# Shaping a nanobody against MIRO3

An arginine projects from a helix of *Arabidopsis thaliana* mitochondrial Rho GTPase 3 (MIRO3), a positive charge among acidic and hydrophobic neighbours. This surface is the target for the nanobody variants below. All structures and effects on binding are computed, not measured.

Target sequence: RKVVQCFVFGPKNAGKSALLNQFIGRSYDDDSNNNNGSTDEHYAVNMVKEPGVISDTDKTLVLKEVRIKDDGFMLSKEALAACDVAIFIYDSSDEYSWNRAVDMLAEVATIAKDSGYVFPCLMVAAKTDLDPFPVAIQESTRVTQDIGIDAPIPISSKLGDVSNLFRKILTAAEN

Starting nanobody: QLQLQESGPGLVKPSETLSLTCTVSGGSISSGSQYWSWIRQPPGKGLEWIGHIWYSGRTHYNPSLKNRVTISVDTSKNQFSLKLSSVTAADTAVYYCAREQMWAQEFDSRGQGTLVTVSS

Backbone model:
């Protein structure tokens, strides 16, 4: 597989747009010029290199930030048809952000199951440079074990911290 | 057309439990990716989110109220309810029930509100 489609979910202000900007190497403060003009979707495309692998085996990773406009819009079965991996980003300092991300994961998993789609789901703990909300580690460990997914992958604003996430996304897509 | 209507006693004595019910018509409480929420506005103050429940029965509560709040759903009656225990005069407020869309993260429908006064 040459191209991996990763859908990016998560509550408002969790860090979805900042992640996409880091993926293409831009500052999140400079993203006003990233809009190619005509679509409500926000996406980023780049090559991801695997350590110790010959460069002709590099993969293209597409991160699609799922944006919901208009009141009442629901995530459709058709929207998930292209999904290879789903990630759910939350602000690790905000319990509300965590709770919302868990609910979003549960809804996506339900729609995927009802539609016969199978793709891995990953939790991403953003803003780990801030203090986590009380019981964050205990709660996230319990919930991810109950759901049957890996513990949340931490990211921060520090340089290089997000490249490990991109590699984990590619690994998840390969099974 | 979705409508929400609050009902319950308008007067509650201190230390007792405030109990309200929201009846939903023109839509199903058990469908979609929606939260069914309770919000209140004390006299002269801003709106305060109390908590919500969704189709799976999962609840999230305002941390400042968490120990005193229970929100529940009765899908057979298309209703959801609020219980707030150990009330004081500080709990006097207009109480609203509302629907919030999970993906838009916005309230898209709200009841007209009901005043609950906590007084001996």
């Amino acid at each position: 597989r040459k191209v991996v489609q990763c859908f990016v979910f998560g509550p408002k202000n969790a860090g979805k747009s900042a992640l996409l900007n880091q993926f293409i190497g831009r500052s999140y403060d400079d993203d006003s010029n990233n809009n190619n003009g005509s679509t409500d979707e926000h996406y980023a495309v780049n090559m991801v290199k695997e350590p110790g692998v010959i460069s002709d085996t590099d993969k293209t990773l597409v991160l699609k930030e799922v944006r919901i406009k208009d009141d009442g819009f629901m995530l459709s079965k058709e929207a998930l048809a292209a999904c290879d991996v789903a990630i759910f980003i939350y602000d690790s300092s905000d319990e509300y952000s965590w709770n919302r991300a868990v609910d979003m994961l549960a809804e996506v998993a339900t729609i995927a199951k009802d539609s016969g789609y199978v793709f891995p789901c990953l939790m991403v703990a953003a803003k780990t440079d801030l203090d986590p909300f009380p019981v964050a580690i205990q709660e996230s460990t319990r919930v991810t074990q109950d759901i049957g997914i890996d513990a949340p992958i931490p990211i921060s604003s520090k340089l290089g911290d997000v490249s490990n996430l991109f590699r984990k996304i590619l690994t998840a897509a390969e099974n | 057309q979705l409508q929400l209507q609050e009902s319950g006693p308008g007067l509650v004595k201190p230390s007792e439990t405030l109990s309200l019910t929201c009846t939903v018509s023109g839509g199903s409480i058990s469908s979609g990716s929606q939260y069914w929420s309770w919000i209140r506005q004390p006299p002269g103050k801003g709106l305060e989110w109390i908590g919500h429940i969704w189709y799976s029965g999962r609840t999230h509560y305002n941390p400042s109220l968490k120990n005193r709040v229970t929100i529940s759903v009765d899908t057979s009656k298309n209703q959801f309810s609020l219980k707030l225990s150990s009330v004081t005069a500080a709990d006097t407020a207009v109480y609203y029930c509302a629907r919030e869309q999970m993906w838009a993260q916005e309230f898209d429908s709200r009841g007209q509100g009901t005043l609950v006064t906590v007084s001996s």

Each variant adds one mutation to the template, the best design so far. Numbering runs sequentially along each chain, not by an antibody scheme.

## CDR1 and the edge of the site

Does predicted binding rise after Q34H? No, it falls. Binder Q34 has no steady target contact, and histidine only grazes target D71. Elsewhere, binder S33 shifts from target E107 to G72 and F73, and binder A104 loses its backbone hydrogen bond to target K12. The cost may therefore be indirect.

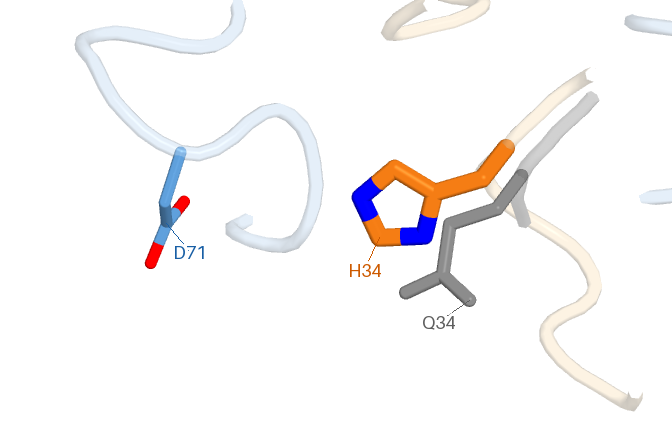
Q34H beside target D71, with the old side chain gray, the new one orange and the target blue. Each close-up shows one of several predicted models, with close polar atoms joined by dashes; the text goes by what most predictions agree on, which may be fewer bonds.

What is the verdict on Y35W: tighter, looser or the same? Far looser, by prediction. Binder Y35 rests against target R100 and D103 and hydrogen-bonds to D103. With tryptophan, the nanobody cannot be placed reliably, plausibly because the larger ring lacks the hydroxyl and crowds the helix.

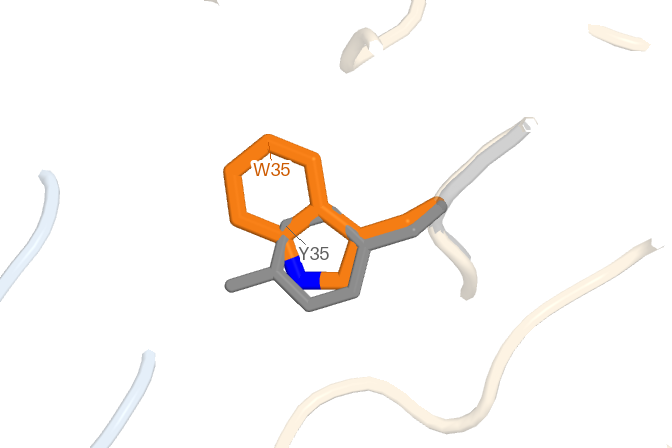
Y35W, with the old binder laid onto the new pose and no target residue close enough to draw.

Is the Q34Y variant expected to hold the target as well as before? Yes, and even better, so it becomes the template. Neither glutamine nor tyrosine touches the target steadily here, and binder S33 loses its hydrogen bond to target E107. The contacts do not explain the gain.

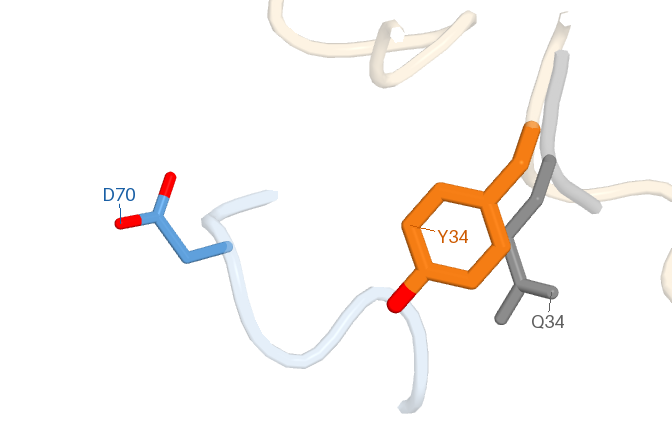
Q34Y near target D70.

## CDR3 and the target's loops

Does A104G raise modelled binding? No, it drops steeply. Binder A104 hydrogen-bonds through its backbone to target K12, whereas the glycine variant has no dependable bound arrangement. Glycine could make the same bond, so its extra flexibility may be what unsettles CDR3.

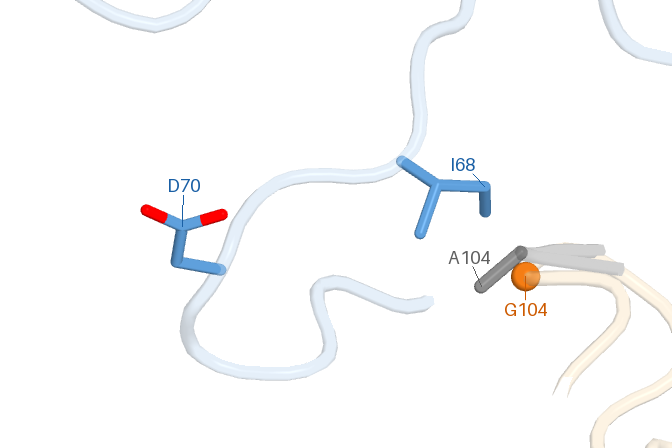
A104G near target I68 and D70.

Is predicted binding tighter, looser or the same with A104Q? About the same, and the template stays. Glutamine keeps the bond to target K12, adds one to the backbone of I68 and lies against I68, K69 and M74. Losses elsewhere, including the backbone bond from binder M102 to target R100, may offset these additions.

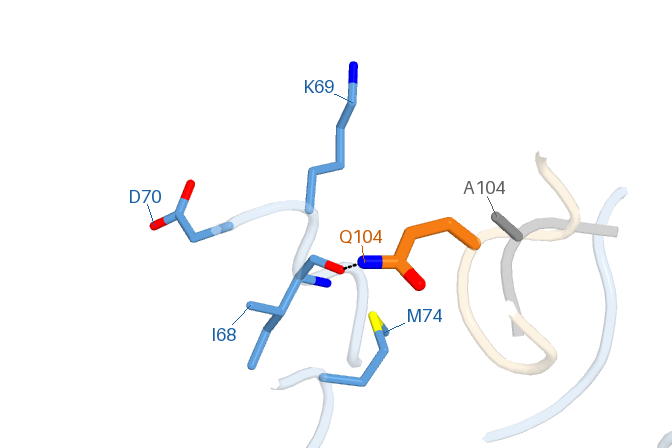
A104Q with target I68, K69, D70 and M74.

Does the A104E variant keep its predicted hold? Yes, it holds better and becomes the template. Glutamate preserves the backbone bond to target K12 and adds packing against I68. Since the similarly sized glutamine brings no gain, the negative charge may suit the nearby target residues K12, R67 and K69, although it forms no salt bridge in this variant.

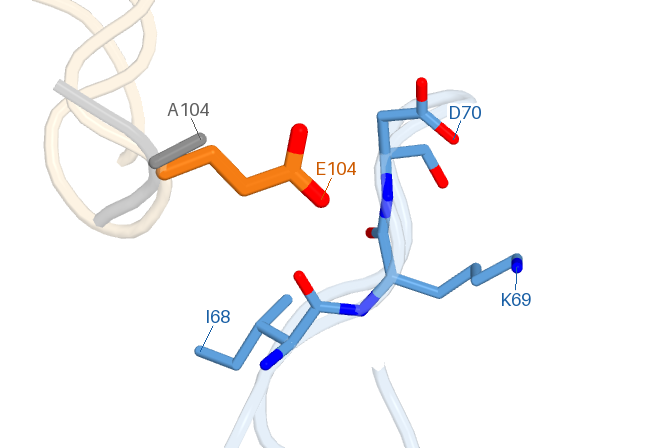
A104E with target I68, K69 and D70.

## The CDR1 and CDR2 flanks

Does computed binding rise after S33V? No, it stays about level, and serine is kept. Binder S33 has no steady contact in this template, while valine leans on target G72 and M74. Meanwhile, binder W103 leaves target I68 and E107 for M74, suggesting an even trade.

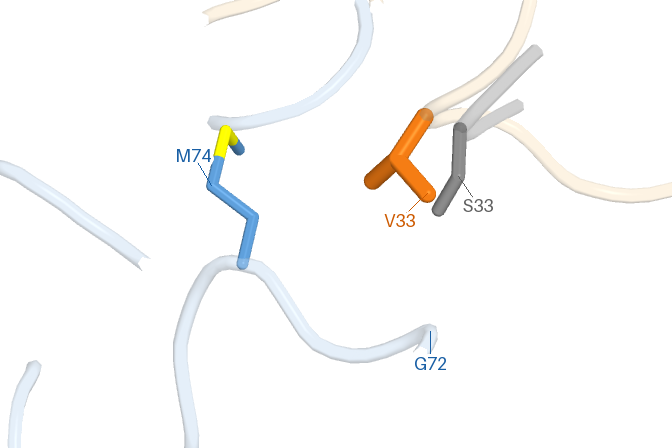
S33V beside target G72 and M74.

Does H60N tighten or loosen predicted binding? Neither appreciably, so the template stands. Binder H60 hydrogen-bonds to target N99 and D103. Asparagine keeps the N99 bond, gives up D103 and touches target Y96, which suggests that this position need not bond to D103.

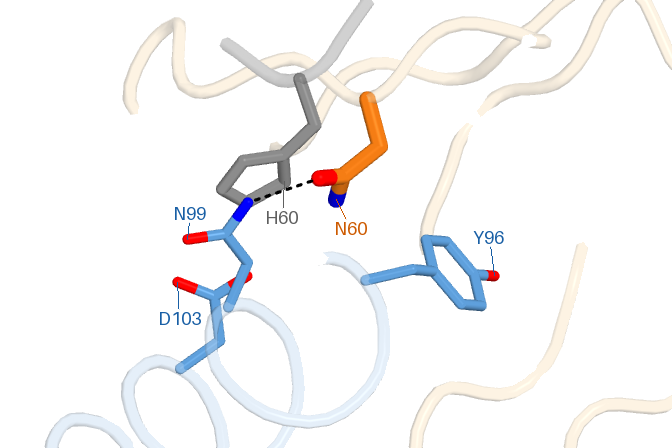
H60N with target Y96, N99 and D103.

Is the H60Y variant predicted to hold on as well as the template? Yes, and better, so the mutation is carried forward. Tyrosine exchanges histidine's hydrogen bonds for packing along target E95, Y96 and N99. Binder H52 also meets target Y96, and binder R58 gains a hydrogen bond to target N99. A broader ring probably covers this end of the helix more fully.

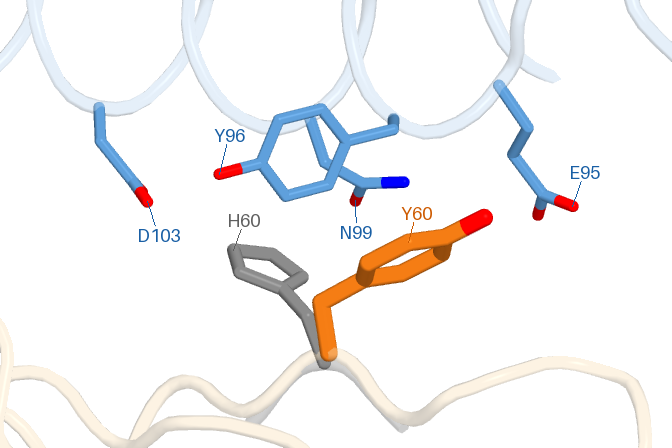
H60Y with target E95, Y96, N99 and D103.

## Around target R100

Does E100W increase predicted binding? No, it falls sharply. Binder E100 forms a salt bridge with target R100 and a hydrogen bond with target Y96. Tryptophan yields no trustworthy model of the complex, probably because it removes the matching charge and forces bulk into a polar spot.

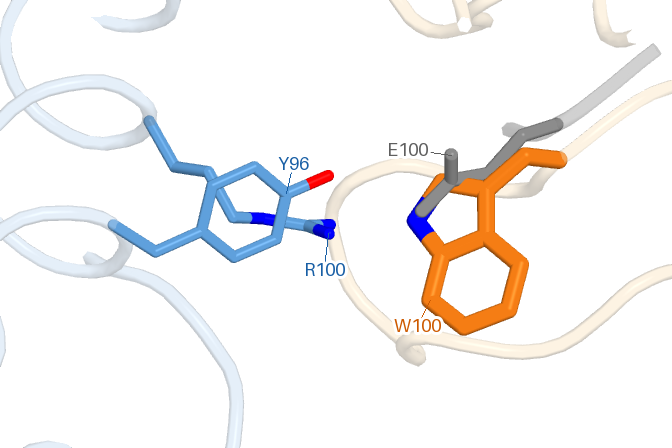
E100W with target Y96 and R100.

How does Q105E come out: tighter, looser or the same? Slightly tighter in the prediction, and it joins the template. Like glutamine, glutamate fits against target P11, K12 and R100 and hydrogen-bonds to the K12 backbone. With the contacts unchanged, attraction to those positive side chains is a likely source of the small gain.

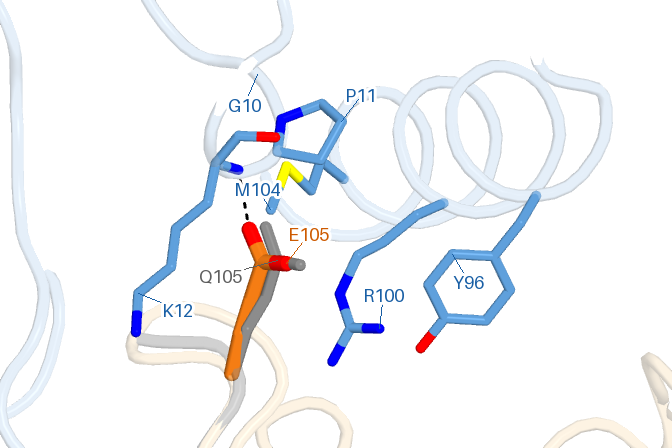
Q105E among target residues including P11, K12 and R100.

## The hydrophobic patch and its surroundings

Does the W103I variant hold the target as well as before? No, it is predicted to hold less well. Binder W103 spans target F9, I68, M104, E107 and V108. Isoleucine retains F9 and M104 and picks up M74, but misses the rest, while binder Y60 slips off target E95 and N99. A short, branched side chain seems unable to cover this patch.

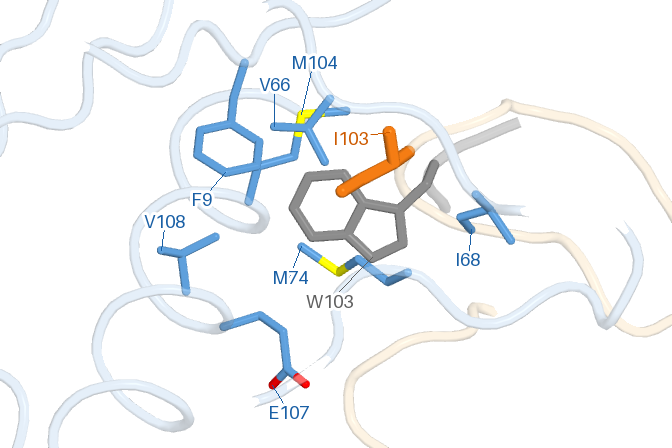
W103I among target residues including F9, I68, M74, M104 and V108.

Is binding expected to rise after S33K? No, it stays roughly flat, and the template is unchanged. Binder S33 only brushes target E107, and lysine settles against target L75 without pairing with that acid. Contacts elsewhere come and go. Together with the valine result, this suggests a tolerant position.

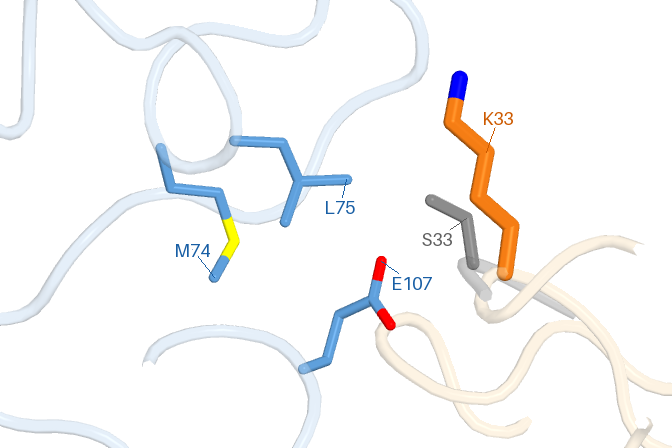
S33K near target M74, L75 and E107.

Does R58L leave modelled binding tighter, looser or the same? Much looser. Binder R58 forms a salt bridge with target D103, hydrogen-bonds to both the side chain and backbone of N99, and lies across V102 and D103. Leucine scarcely reaches D103. It has neither the charge nor the hydrogen-bond donors of arginine, which probably explains the loss.

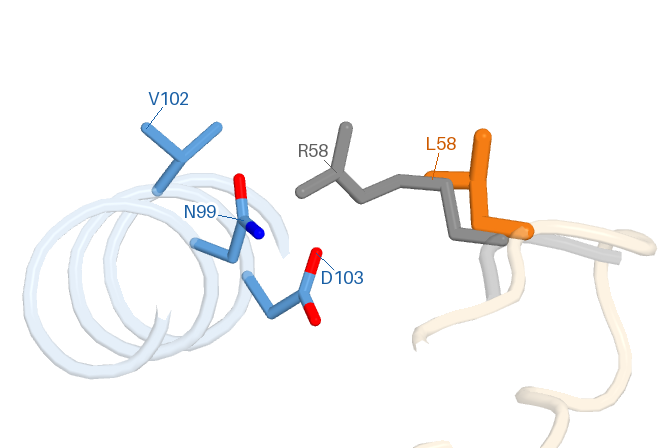
R58L with target N99, V102 and D103.

Does the W103F variant retain its predicted grip? Yes, it holds slightly better and becomes the template. Phenylalanine meets the same target residues as tryptophan: F9, I68, M104, E107 and V108. Binder S33 regains its bond to target E107, while binder E100 loses its bond to target Y96. Set beside isoleucine, this suggests that a flat aromatic face matters more than maximum size.

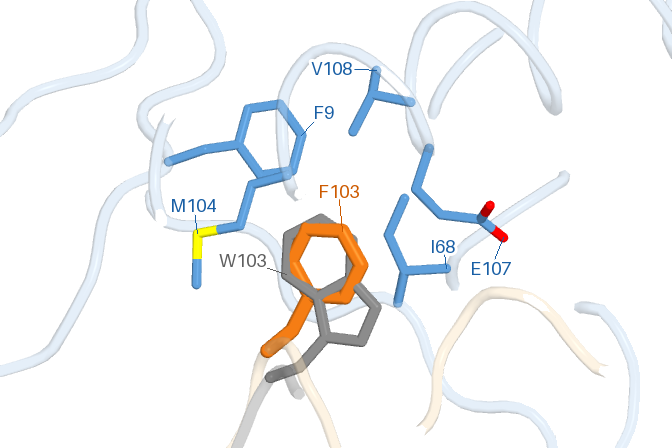
W103F with target F9, I68, M104, E107 and V108.

Does predicted binding rise after S31R? No, it stays about the same, so serine remains. Binder S31 skims target D70, whereas arginine hydrogen-bonds to the backbone of target G72. Binder Y34 and R99 also gain polar contacts with that loop, but binder S33 loses target E107. Bonds along this edge may add little because water competes for them.

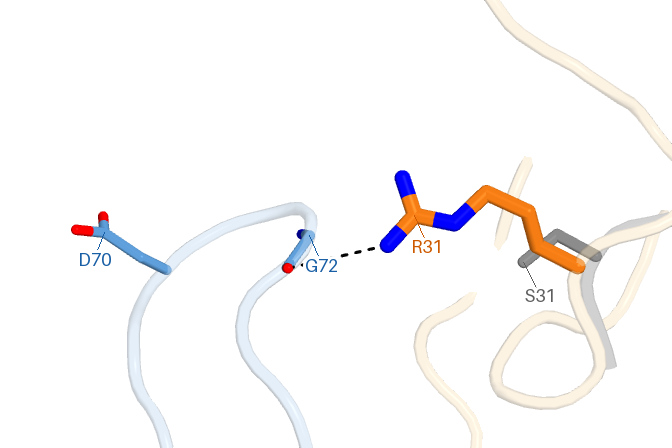
S31R near target D70 and G72.

## The whole interface

The best design combines Q34Y, H60Y, W103F, A104E and Q105E. It is predicted to bind far better than the starting nanobody, and its interface is modelled with confidence.

Final nanobody: QLQLQESGPGLVKPSETLSLTCTVSGGSISSGSYYWSWIRQPPGKGLEWIGHIWYSGRTYYNPSLKNRVTISVDTSKNQFSLKLSSVTAADTAVYYCAREQMFEEEFDSRGQGTLVTVSS

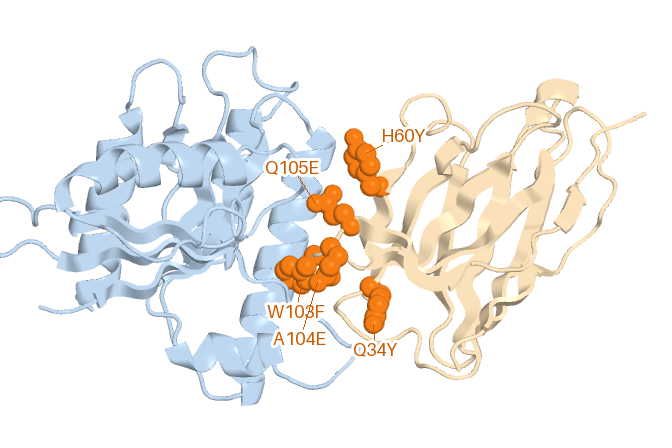
The final complex, with the target pale blue, the binder pale orange and the side chains that differ from the start as orange spheres.

Along the target's helix, the predictions favor matched charges framed by aromatic rings. Binder R58 pairs with target D103, and binder E100 with target R100. Binder Y35 lies against both of those target residues, while binder Y60 covers target E95, Y96 and N99.

In CDR3, they favor an aromatic residue at binder position 103 for the hydrophobic patch, with phenylalanine narrowly ahead of tryptophan. Glutamate is preferred near target K12, plainly at binder position 104 and slightly at 105. In CDR1, tyrosine is preferred at 34 for unclear reasons, and the mutations tried at 31 and 33 make little difference.

The binder changes to avoid, by these predictions, are histidine at 34, isoleucine at 103 and, above all, tryptophan at 35, glycine at 104, and trading the salt bridges of R58 or E100 for hydrophobic side chains.